# Mutations at an antibody interface with ribosomal protein S11

The target is ribosomal protein S11 from Mycosphaerellaceae: MTSPGEREKPYRLHVYATKHNTHLTFSKMVDVLLSLSAGNIGFRKAGRGSYDAAYQLGAFALKQMQEKGMLRDLHSLQVVMRGYGAGREAMTKIILGSEGRFIRNKITSVVDATRLKQGGPRSKKPRRLG

The starting antibody Fv, with heavy (HC) and light (LC) chains each numbered sequentially: VH: EVQLVESGGGLVQPGGSLRLSCAASGFPVRNVFIHWVRQAPGKGLEWVGWILSNLGKTDYADSVKGRFTISADTSKNTAYLQMNSLRAEDTAVYYCARGPQALDYWGQGTLVTVSS VL: DIQMTQSPSSLSASVGDRVTITCRASQDISDVLAWYQQKPGKAPKLLIYSADTLKSGVPSRFSGSGSGTDFTLTISSLQPEDFATYYCQQGLLYPYTFGQGTKVEIK

Co-folded model of the target and the binder:
């Protein structure tokens, strides 16, 4: 017996928050619908990893998703948080605040992937945040 | 299968304290909103608050803010409602519910009676 | 806070009747509306979420409609097990709020 959204193929909002940048990826299954970073929306200074940059990025991304009709068929959303940069808290505020009100009730899970192994080479490149 | 079980209800005097437990199975508590909802005898449903452990966030209804605290022990897959400074109007059946979307699974409830 | 007002507060109906319950939000909540059924001594049970989407396992005689501020729960042919209290709930903004309930009684 399944709850709403457990049998549907989920949309994913991936938040990759490093101390130097925040990157947001919104996807339907394997198809990337939106991929943005603080640099992509005009932050070029040392502030790309800042809370303010991430907050403006998150607000911009949600507005784009709404305006471009990306939320039309959204019934199940998994939020994936990776890393402990300022973007993690900024996106948390966005999701739980007024900007996130149209996606919040669609969230089926919030997963922390900061320490998950991604299957890359282990000896040459340690995991950035975990 | 998804299940939530509340426990810890009972009779308590005004000004007293009580801690309710919400033991979950079939899903990791840390991944979802766990809500507390109460229902006074013969009355409707009132949202109390929620926790989302993976984001370290909680929220509360104004009627309980400052008196109630929601927490979770993710190793035990259990959420808690700590109720302090209890008042007669806190008398209710307390439910925990899972709610990343609408509240799709509820426990059976535990009765809290605040009376002298 | 968003107030949710249900109508009627109670109704009496016979098995086989079409029953309609309405819910009005004090402000636009888009489609972020759920319906619950509660029988005496039991926890509420989710019927419908996102205004019109039936939860898995809920009989197809239940349907929901509406968007914005006005929402409707319909039971197309009332069955004996449908006598219960029904609540709507908005999930757009905190605090989440419920309607006052509609009691459906057997005539």
């Amino acid at each position: 017996m399944t709850s709403p959204g457990e049998r549907e193929k989920p949309y994913r909002l991936h938040v990759y928050a490093t101390k130097h940048n925040t990157h947001l990826t919104f996807s339907k299954m394997v198809d990337v619908l939106l991929s943005l970073s603080a640099g992509n929306i005009g932050f070029r200074k040392a502030g790309r990893g800042s809370y303010d940059a991430a907050y403006q990025l998150g607000a911009f991304a949600l507005k784009q998703m709404q305006e471009k009709g990306m939320l039309r068929d959204l019934h199940s959303l998994q939020v994936v948080m990776r890393g402990y940069g300022a973007g993690r808290e900024a996106m948390t505020k966005i999701i739980l605040g007024s900007e996130g009100r149209f996606i919040r009730n669609k969230i089926t899970s919030v997963v922390d992937a900061t320490r998950l192994k991604q299957g890359g080479p282990r000896s040459k490149k340690p995991r950035r945040l975990g | 299968e998804v299940q939530l079980v509340e426990s810890g209800g009972g009779l308590v005097q005004p000004g007293g304290s009580l801690r309710l437990s919400c033991a979950a199975s079939g899903f990791p508590v840390r991944n979802v909103f766990i809500h507390w909802v109460r229902q006074a005898p013969g009355k409707g449903l009132e949202w109390v608050g929620w926790i989302l452990s993976n984001l370290g966030k909680t929220d509360y209804a104004d009627s309980v803010k400052g008196r109630f605290t929601i927490s979770a022990d993710t190793s035990k897959n259990t959420a808690y409602l700590q109720m302090n400074s209890l008042r007669a109007e806190d008398t209710a059946v307390y439910y925990c519910a899972r709610g990343p979307q609408a509240l799709d699974y509820w426990g059976q409830g535990t009765l809290v009676t605040v009376s002298s | 806070d968003i107030q949710m007002t249900q109508s009627p507060s109670s109704l009496s109906a016979s098995v086989g009747d079409r029953v309609t319950i309405t819910c009005r939000a004090s402000q636009d909540i888009s489609d972020v509306l759920a319906w619950y059924q509660q029988k005496p001594g039991k926890a509420p049970k989710l019927l419908i979420y996102s205004a019109d989407t039936l939860k898995s396992g809920v009989p197809s005689r239940f349907s929901g409609s509406g968007s914005g501020t006005d929402f409707t729960l319909t039971i197309s042919s009332l069955q004996p097990e449908d006598f219960a209290t029904y609540y709507c709930q908005q999930g757009l903004l905190y605090p989440y709020t419920f309607g006052q309930g509609t009691k459906v009684e057997i005539k």

All structures and binding effects described here are computed, not measured.

## Light-chain loops L2 and L3

The first candidate mutates LC Lys55 to Gln: a far worse binder than the starting design, by prediction. The lysine, in CDR-L2, has no steady target contact, yet without it the complex cannot be modelled reliably. The contacts do not explain why.

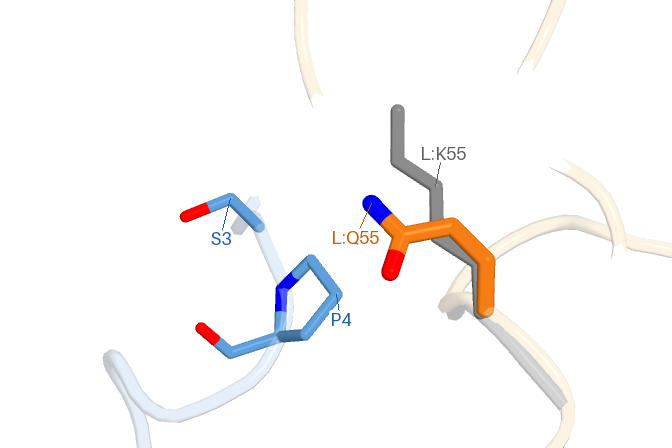
LC Lys55 to Gln, overlaid on the earlier pose near target Ser3 and Pro4, with the old side chain gray, the new orange and the target blue. The close-ups each come from a single predicted structure, whose polar contacts are dashed; a bond that most other predictions lack is treated as absent in the text.

With LC Lys55 to Leu, predicted binding weakens sharply. Leucine forms no lasting contact either, but the pose shifts, parting LC Tyr49 from target Pro4 and LC Leu93 from target Arg101. Both replacements remove a positive charge, which may matter indirectly.

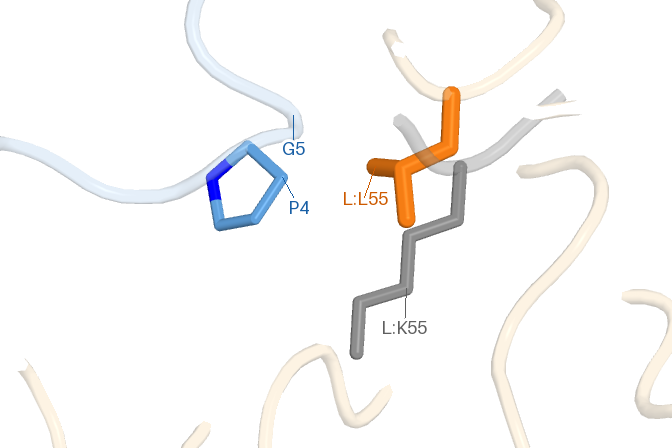
LC Lys55 to Leu, near target Pro4 and Gly5.

Modelled binding after LC Leu92 to Asn is weaker. This CDR-L3 position keeps its backbone hydrogen bond to target Arg104 but stops packing against Arg101 and Phe102, and LC Leu93 also loses Arg101. A polar amide probably covers the phenyl ring and the arginine's aliphatic stem less well than leucine.

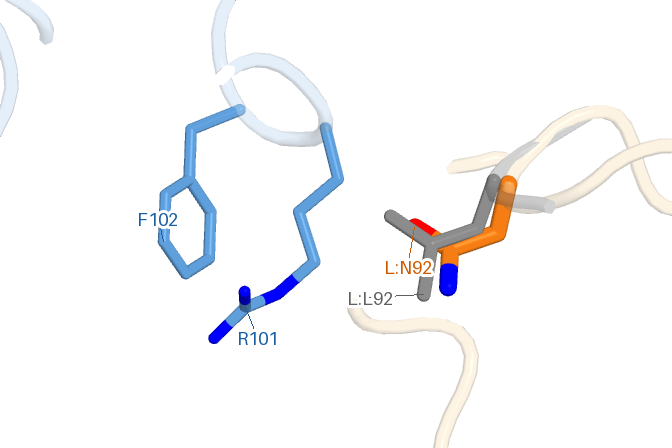
LC Leu92 to Asn, with target Arg101 and Phe102.

## The target's helices and adjoining loop

The predicted effect of HC Lys57 to Asp on binding is strongly unfavorable. In the incumbent, the best design so far, this CDR-H2 lysine forms a salt bridge with target Glu89 and lies against Thr92 and Leu96. The candidate has no reliable pose, plausibly because aspartate is too short for that packing and repels the glutamate.

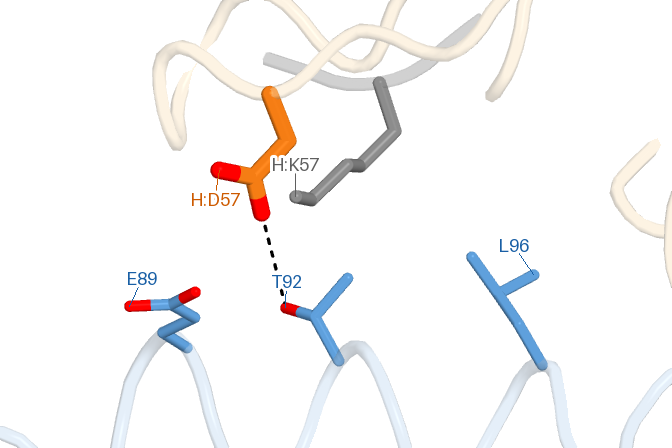
HC Lys57 to Asp, with target Glu89, Thr92 and Leu96.

LC Ser30 to Phe, Gly91 to Phe and Leu92 to Gln together give a much worse predicted binder. In CDR-L1, Phe30 adds target Arg101 to the serine's contact with Phe102. Position 91 only grazes the target, at Asn105 before and Arg104 after. Gln92 keeps Arg101 and the backbone bond but loses Phe102, while LC Leu93 and Tyr94 lose their packing. The added bulk may displace CDR-L3, although no mutation can be singled out.

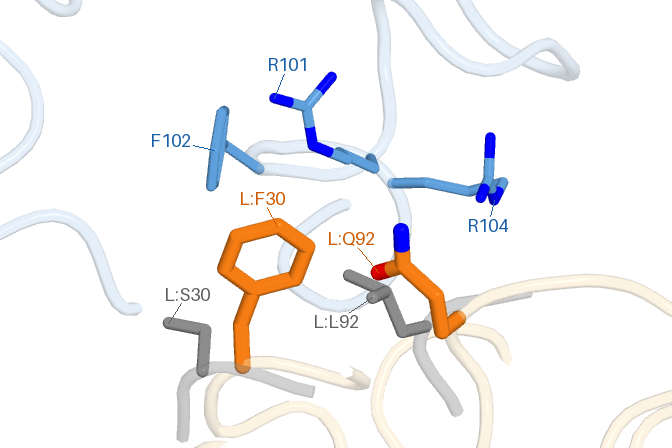
LC Leu92 to Gln and Ser30 to Phe, with target Arg101, Phe102 and Arg104.

With HC Asn31 to Ser, HC Gln101 to Asp and LC Thr53 to Ser, computed binding falls steeply. In the incumbent, Asn31 bonds backbone to backbone with target Val110, Gln101 rests against target Asn105, and Thr53 has no steady partner. The candidate yields no dependable pose, so the cause remains unresolved.

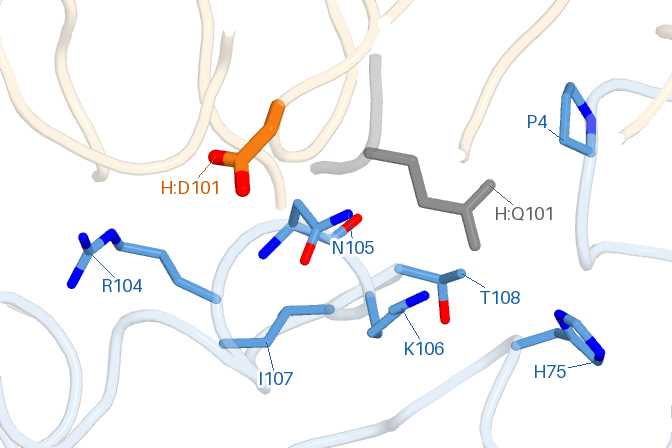
HC Gln101 to Asp, overlaid on the earlier pose near target Pro4, His75 and Arg104 through Thr108.

## Heavy-chain loops H1 and H3

Binding after HC Arg30 to Trp is predicted to be much weaker. The CDR-H1 arginine only brushes target Val110, and with tryptophan no convincing complex emerges. So light a contact explains little, though a rigid indole may fit poorly where a flexible, charged chain sat.

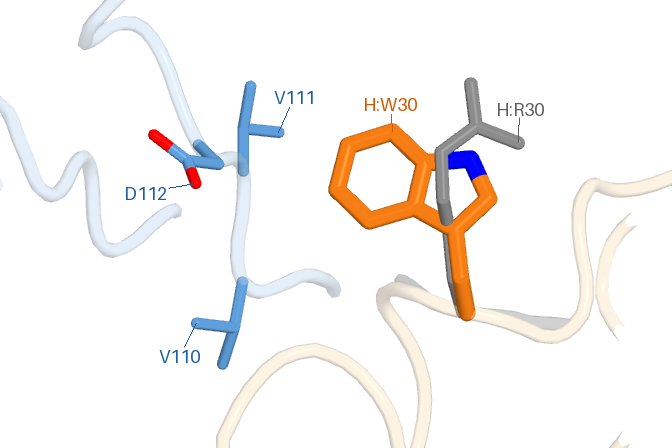
HC Arg30 to Trp, overlaid on the earlier pose near target Val110, Val111 and Asp112.

For HC Tyr105 to Glu, the computed effect on binding is strongly unfavorable. Neither residue engages the target steadily. HC Phe33 gains target Ile107 while LC Tyr49 loses Pro4, suggesting an indirect effect from the base of CDR-H3.

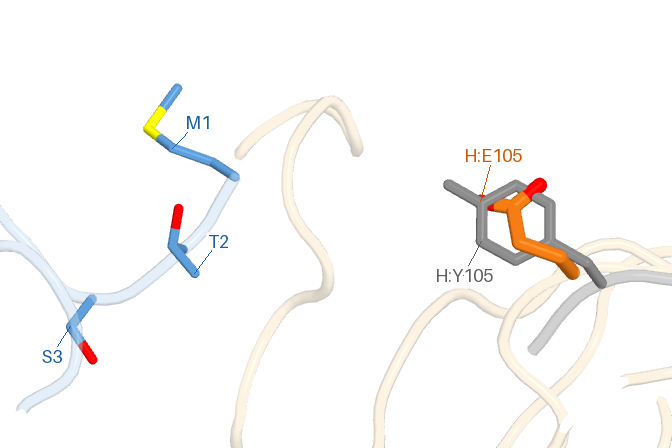
HC Tyr105 to Glu, near target Met1, Thr2 and Ser3.

HC Asn31 to Trp brings essentially no change in predicted binding, and the incumbent stays. The backbone bond to target Val110 survives, and the indole adds packing against Ser109 and Val111. This strand evidently accommodates a large neighbor without rewarding the extra contact.

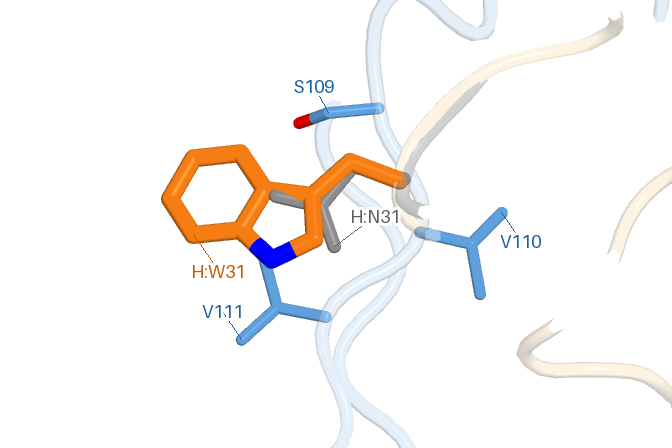
HC Asn31 to Trp, with target Ser109, Val110 and Val111.

## Around target Arg101 and Arg104

With HC Tyr105 to Phe, LC Ser30 to Asp and LC Leu92 to Ser, modelled binding weakens greatly. Position 105 still has no steady contact. Asp30 keeps target Phe102 and gains a salt bridge to Arg101, but Ser92 retains only its backbone bond. LC Leu93 loses Arg101 and LC Tyr49 loses Pro4. The result echoes the earlier replacements of Leu92, without isolating that position.

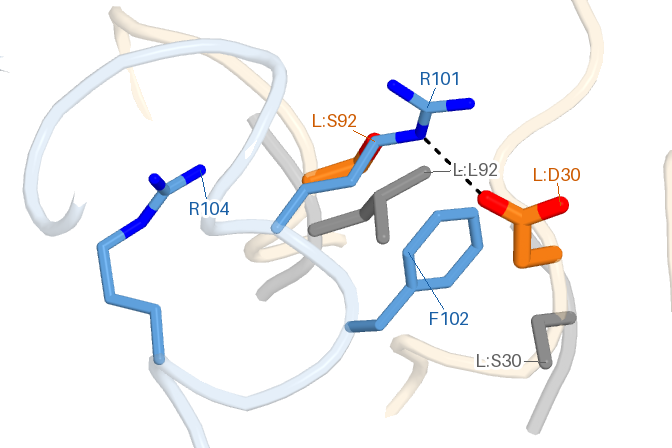
LC Leu92 to Ser and Ser30 to Asp, with target Arg101, Phe102 and Arg104.

Predicted binding after LC Tyr94 to Phe is stronger, and this candidate becomes the incumbent. Both rings lie against target Arg104, so the contacts do not explain the gain. Removing the hydroxyl may spare the cost of burying a polar group while preserving an aromatic face for the arginine.

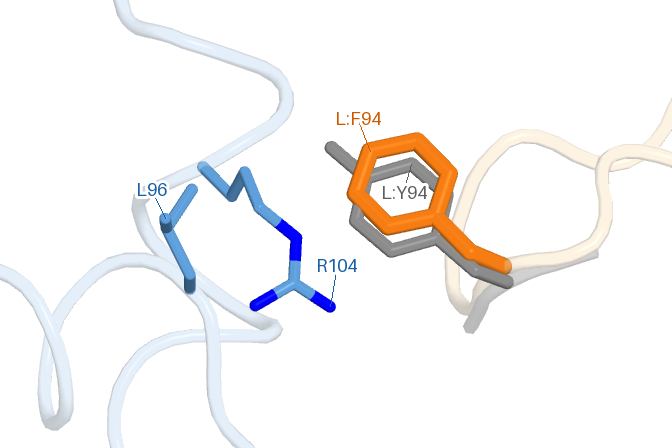
LC Tyr94 to Phe, with target Leu96 and Arg104.

## The target strand and its surroundings

The modelled effect of HC Leu103 to Asp on binding is favorable, and the mutation joins LC Phe94 in the incumbent. The CDR-H3 leucine has no steady contact, whereas aspartate meets target Thr108 in a shifted pose. HC Gln101 trades a hydrogen bond with the target His75 backbone for one with Asn105, LC Thr53 gains His75, and HC Asn54 loses its packing against Val110. No salt bridge appears, so the benefit may lie in this reseating.

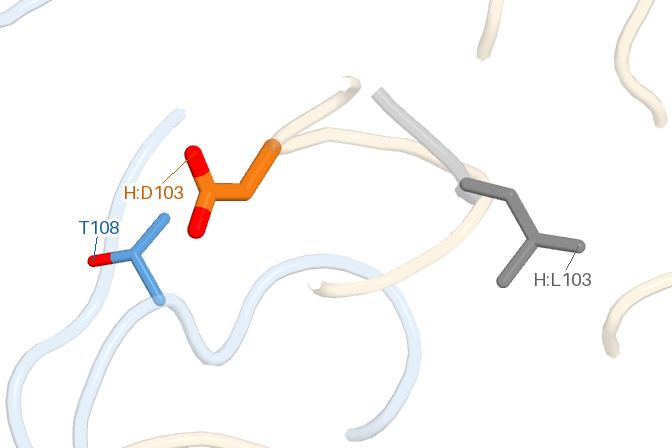
HC Leu103 to Asp beside target Thr108, with the old binder overlaid on the new pose.

HC Asn31 to Leu, HC Leu52 to Gly and LC Ser30 to Trp make a far worse binder in the prediction. The original residues supply, respectively, a backbone bond to target Val110, packing against that valine and contact with Phe102. No reliable pose remains. Glycine could leave a cavity beside Val110, but its contribution is not separable.

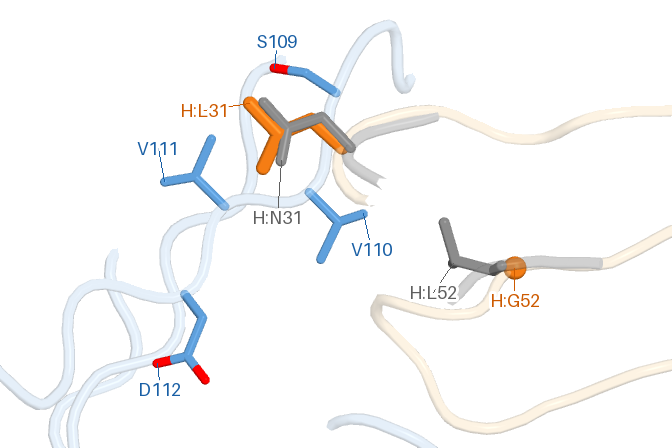
HC Asn31 to Leu and Leu52 to Gly, overlaid on the earlier pose near target Ser109 through Asp112.

With HC Asn54 to Leu, HC Gly99 to Asn and LC Tyr49 to Arg, predicted binding improves, and all three are carried forward. Leu54 exchanges hydrogen bonds involving target Arg88 and Val110 for packing along Val110, Val111 and Asp112, a plausible match for a valine-rich strand. Asn99 lies against target Thr108 and bonds to its backbone, where glycine had no steady contact. The framework residue Arg49 keeps the tyrosine's packing against target His75, adding a hydrogen bond to that backbone and a salt bridge to Glu8.

Elsewhere, HC Asn31 gains another bond to Val110 and LC Tyr96 one to Arg104, while LC Val32 loses Asn105. The credit belongs to the combination.

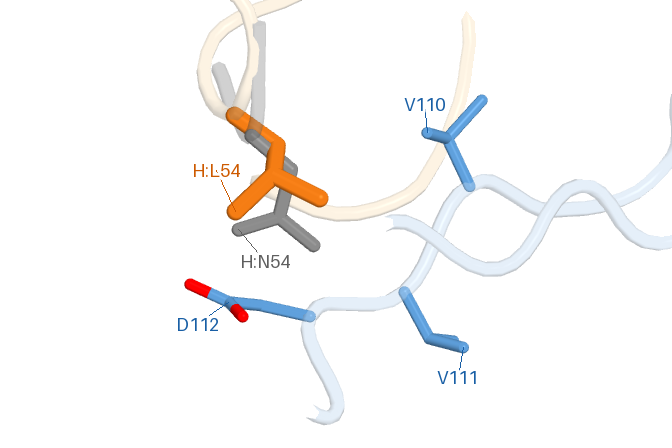
HC Asn54 to Leu, with target Val110, Val111 and Asp112.

## Light-chain framework and loop L3

Computed binding after LC Arg49 to Ile is about the same, so the incumbent keeps arginine. Isoleucine gives up the salt bridge to target Glu8 and the bond to His75, which it merely skims, while HC Ala102 gains a backbone bond with target Asn105. The arginine's contacts therefore seem dispensable or readily compensated.

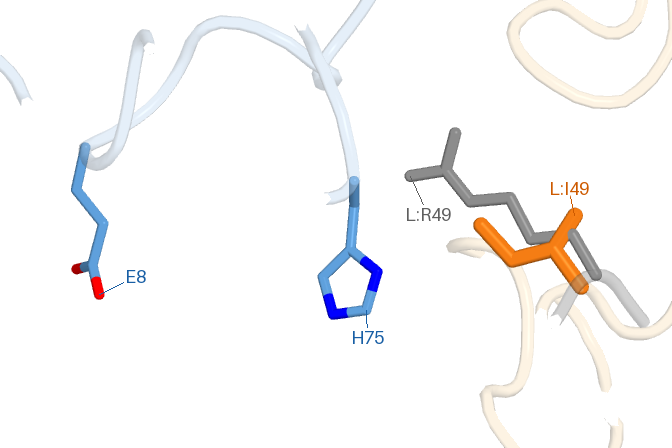
LC Arg49 to Ile, with target Glu8 and His75.

The predicted effect of LC Leu93 to Trp on binding is roughly neutral, and leucine is retained. Tryptophan preserves the packing against target Arg101 and extends it to Ser98, apparently adding little of value.

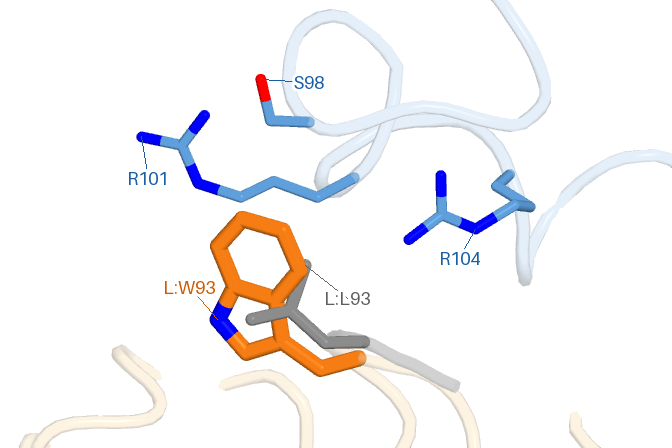
LC Leu93 to Trp, with target Ser98, Arg101 and Arg104.

## What the predictions favor

The best design carries HC Asn54 to Leu, Gly99 to Asn and Leu103 to Asp, with LC Tyr49 to Arg and Tyr94 to Phe. It is predicted to bind far better than the start, through a confidently modelled interface.

Its sequence is: VH: EVQLVESGGGLVQPGGSLRLSCAASGFPVRNVFIHWVRQAPGKGLEWVGWILSLLGKTDYADSVKGRFTISADTSKNTAYLQMNSLRAEDTAVYYCARNPQADDYWGQGTLVTVSS VL: DIQMTQSPSSLSASVGDRVTITCRASQDISDVLAWYQQKPGKAPKLLIRSADTLKSGVPSRFSGSGSGTDFTLTISSLQPEDFATYYCQQGLLFPYTFGQGTKVEIK

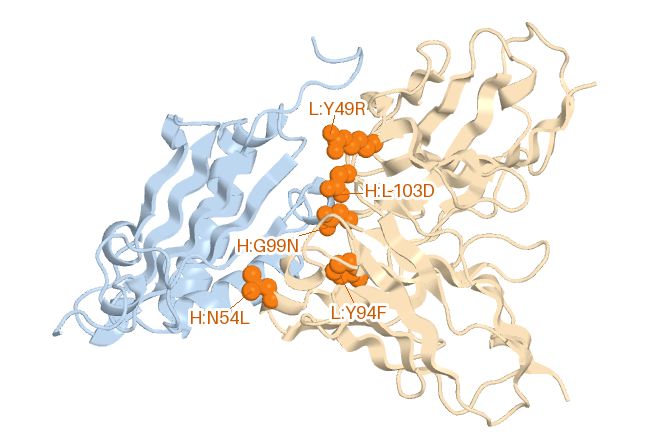
The final complex, with the target pale blue, the binder pale orange and the mutated side chains as orange spheres.

The predictions favor hydrophobic cover for the target's strand and neighboring helix. HC Leu52, Leu54 and Leu55 surround Val110, and HC Phe33 and Trp50 meet Leu96, although none is tested alone. Polar groups serve specific sites: a long cation at HC 57 for target Glu89, the HC 31 backbone for Val110, and small polar side chains at HC 99 and 103 beside Thr108. Around target Arg101, Phe102 and Arg104, the preference is for leucine at LC 92 and phenylalanine at LC 94.

The models argue against an acid at HC 57 or 105, tryptophan at HC 30, polar residues at LC 92, and replacing LC Lys55 despite its lack of steady contacts. Tryptophan at HC 31 or LC 93 adds contact without predicted benefit, and LC 49 accepts either arginine or isoleucine.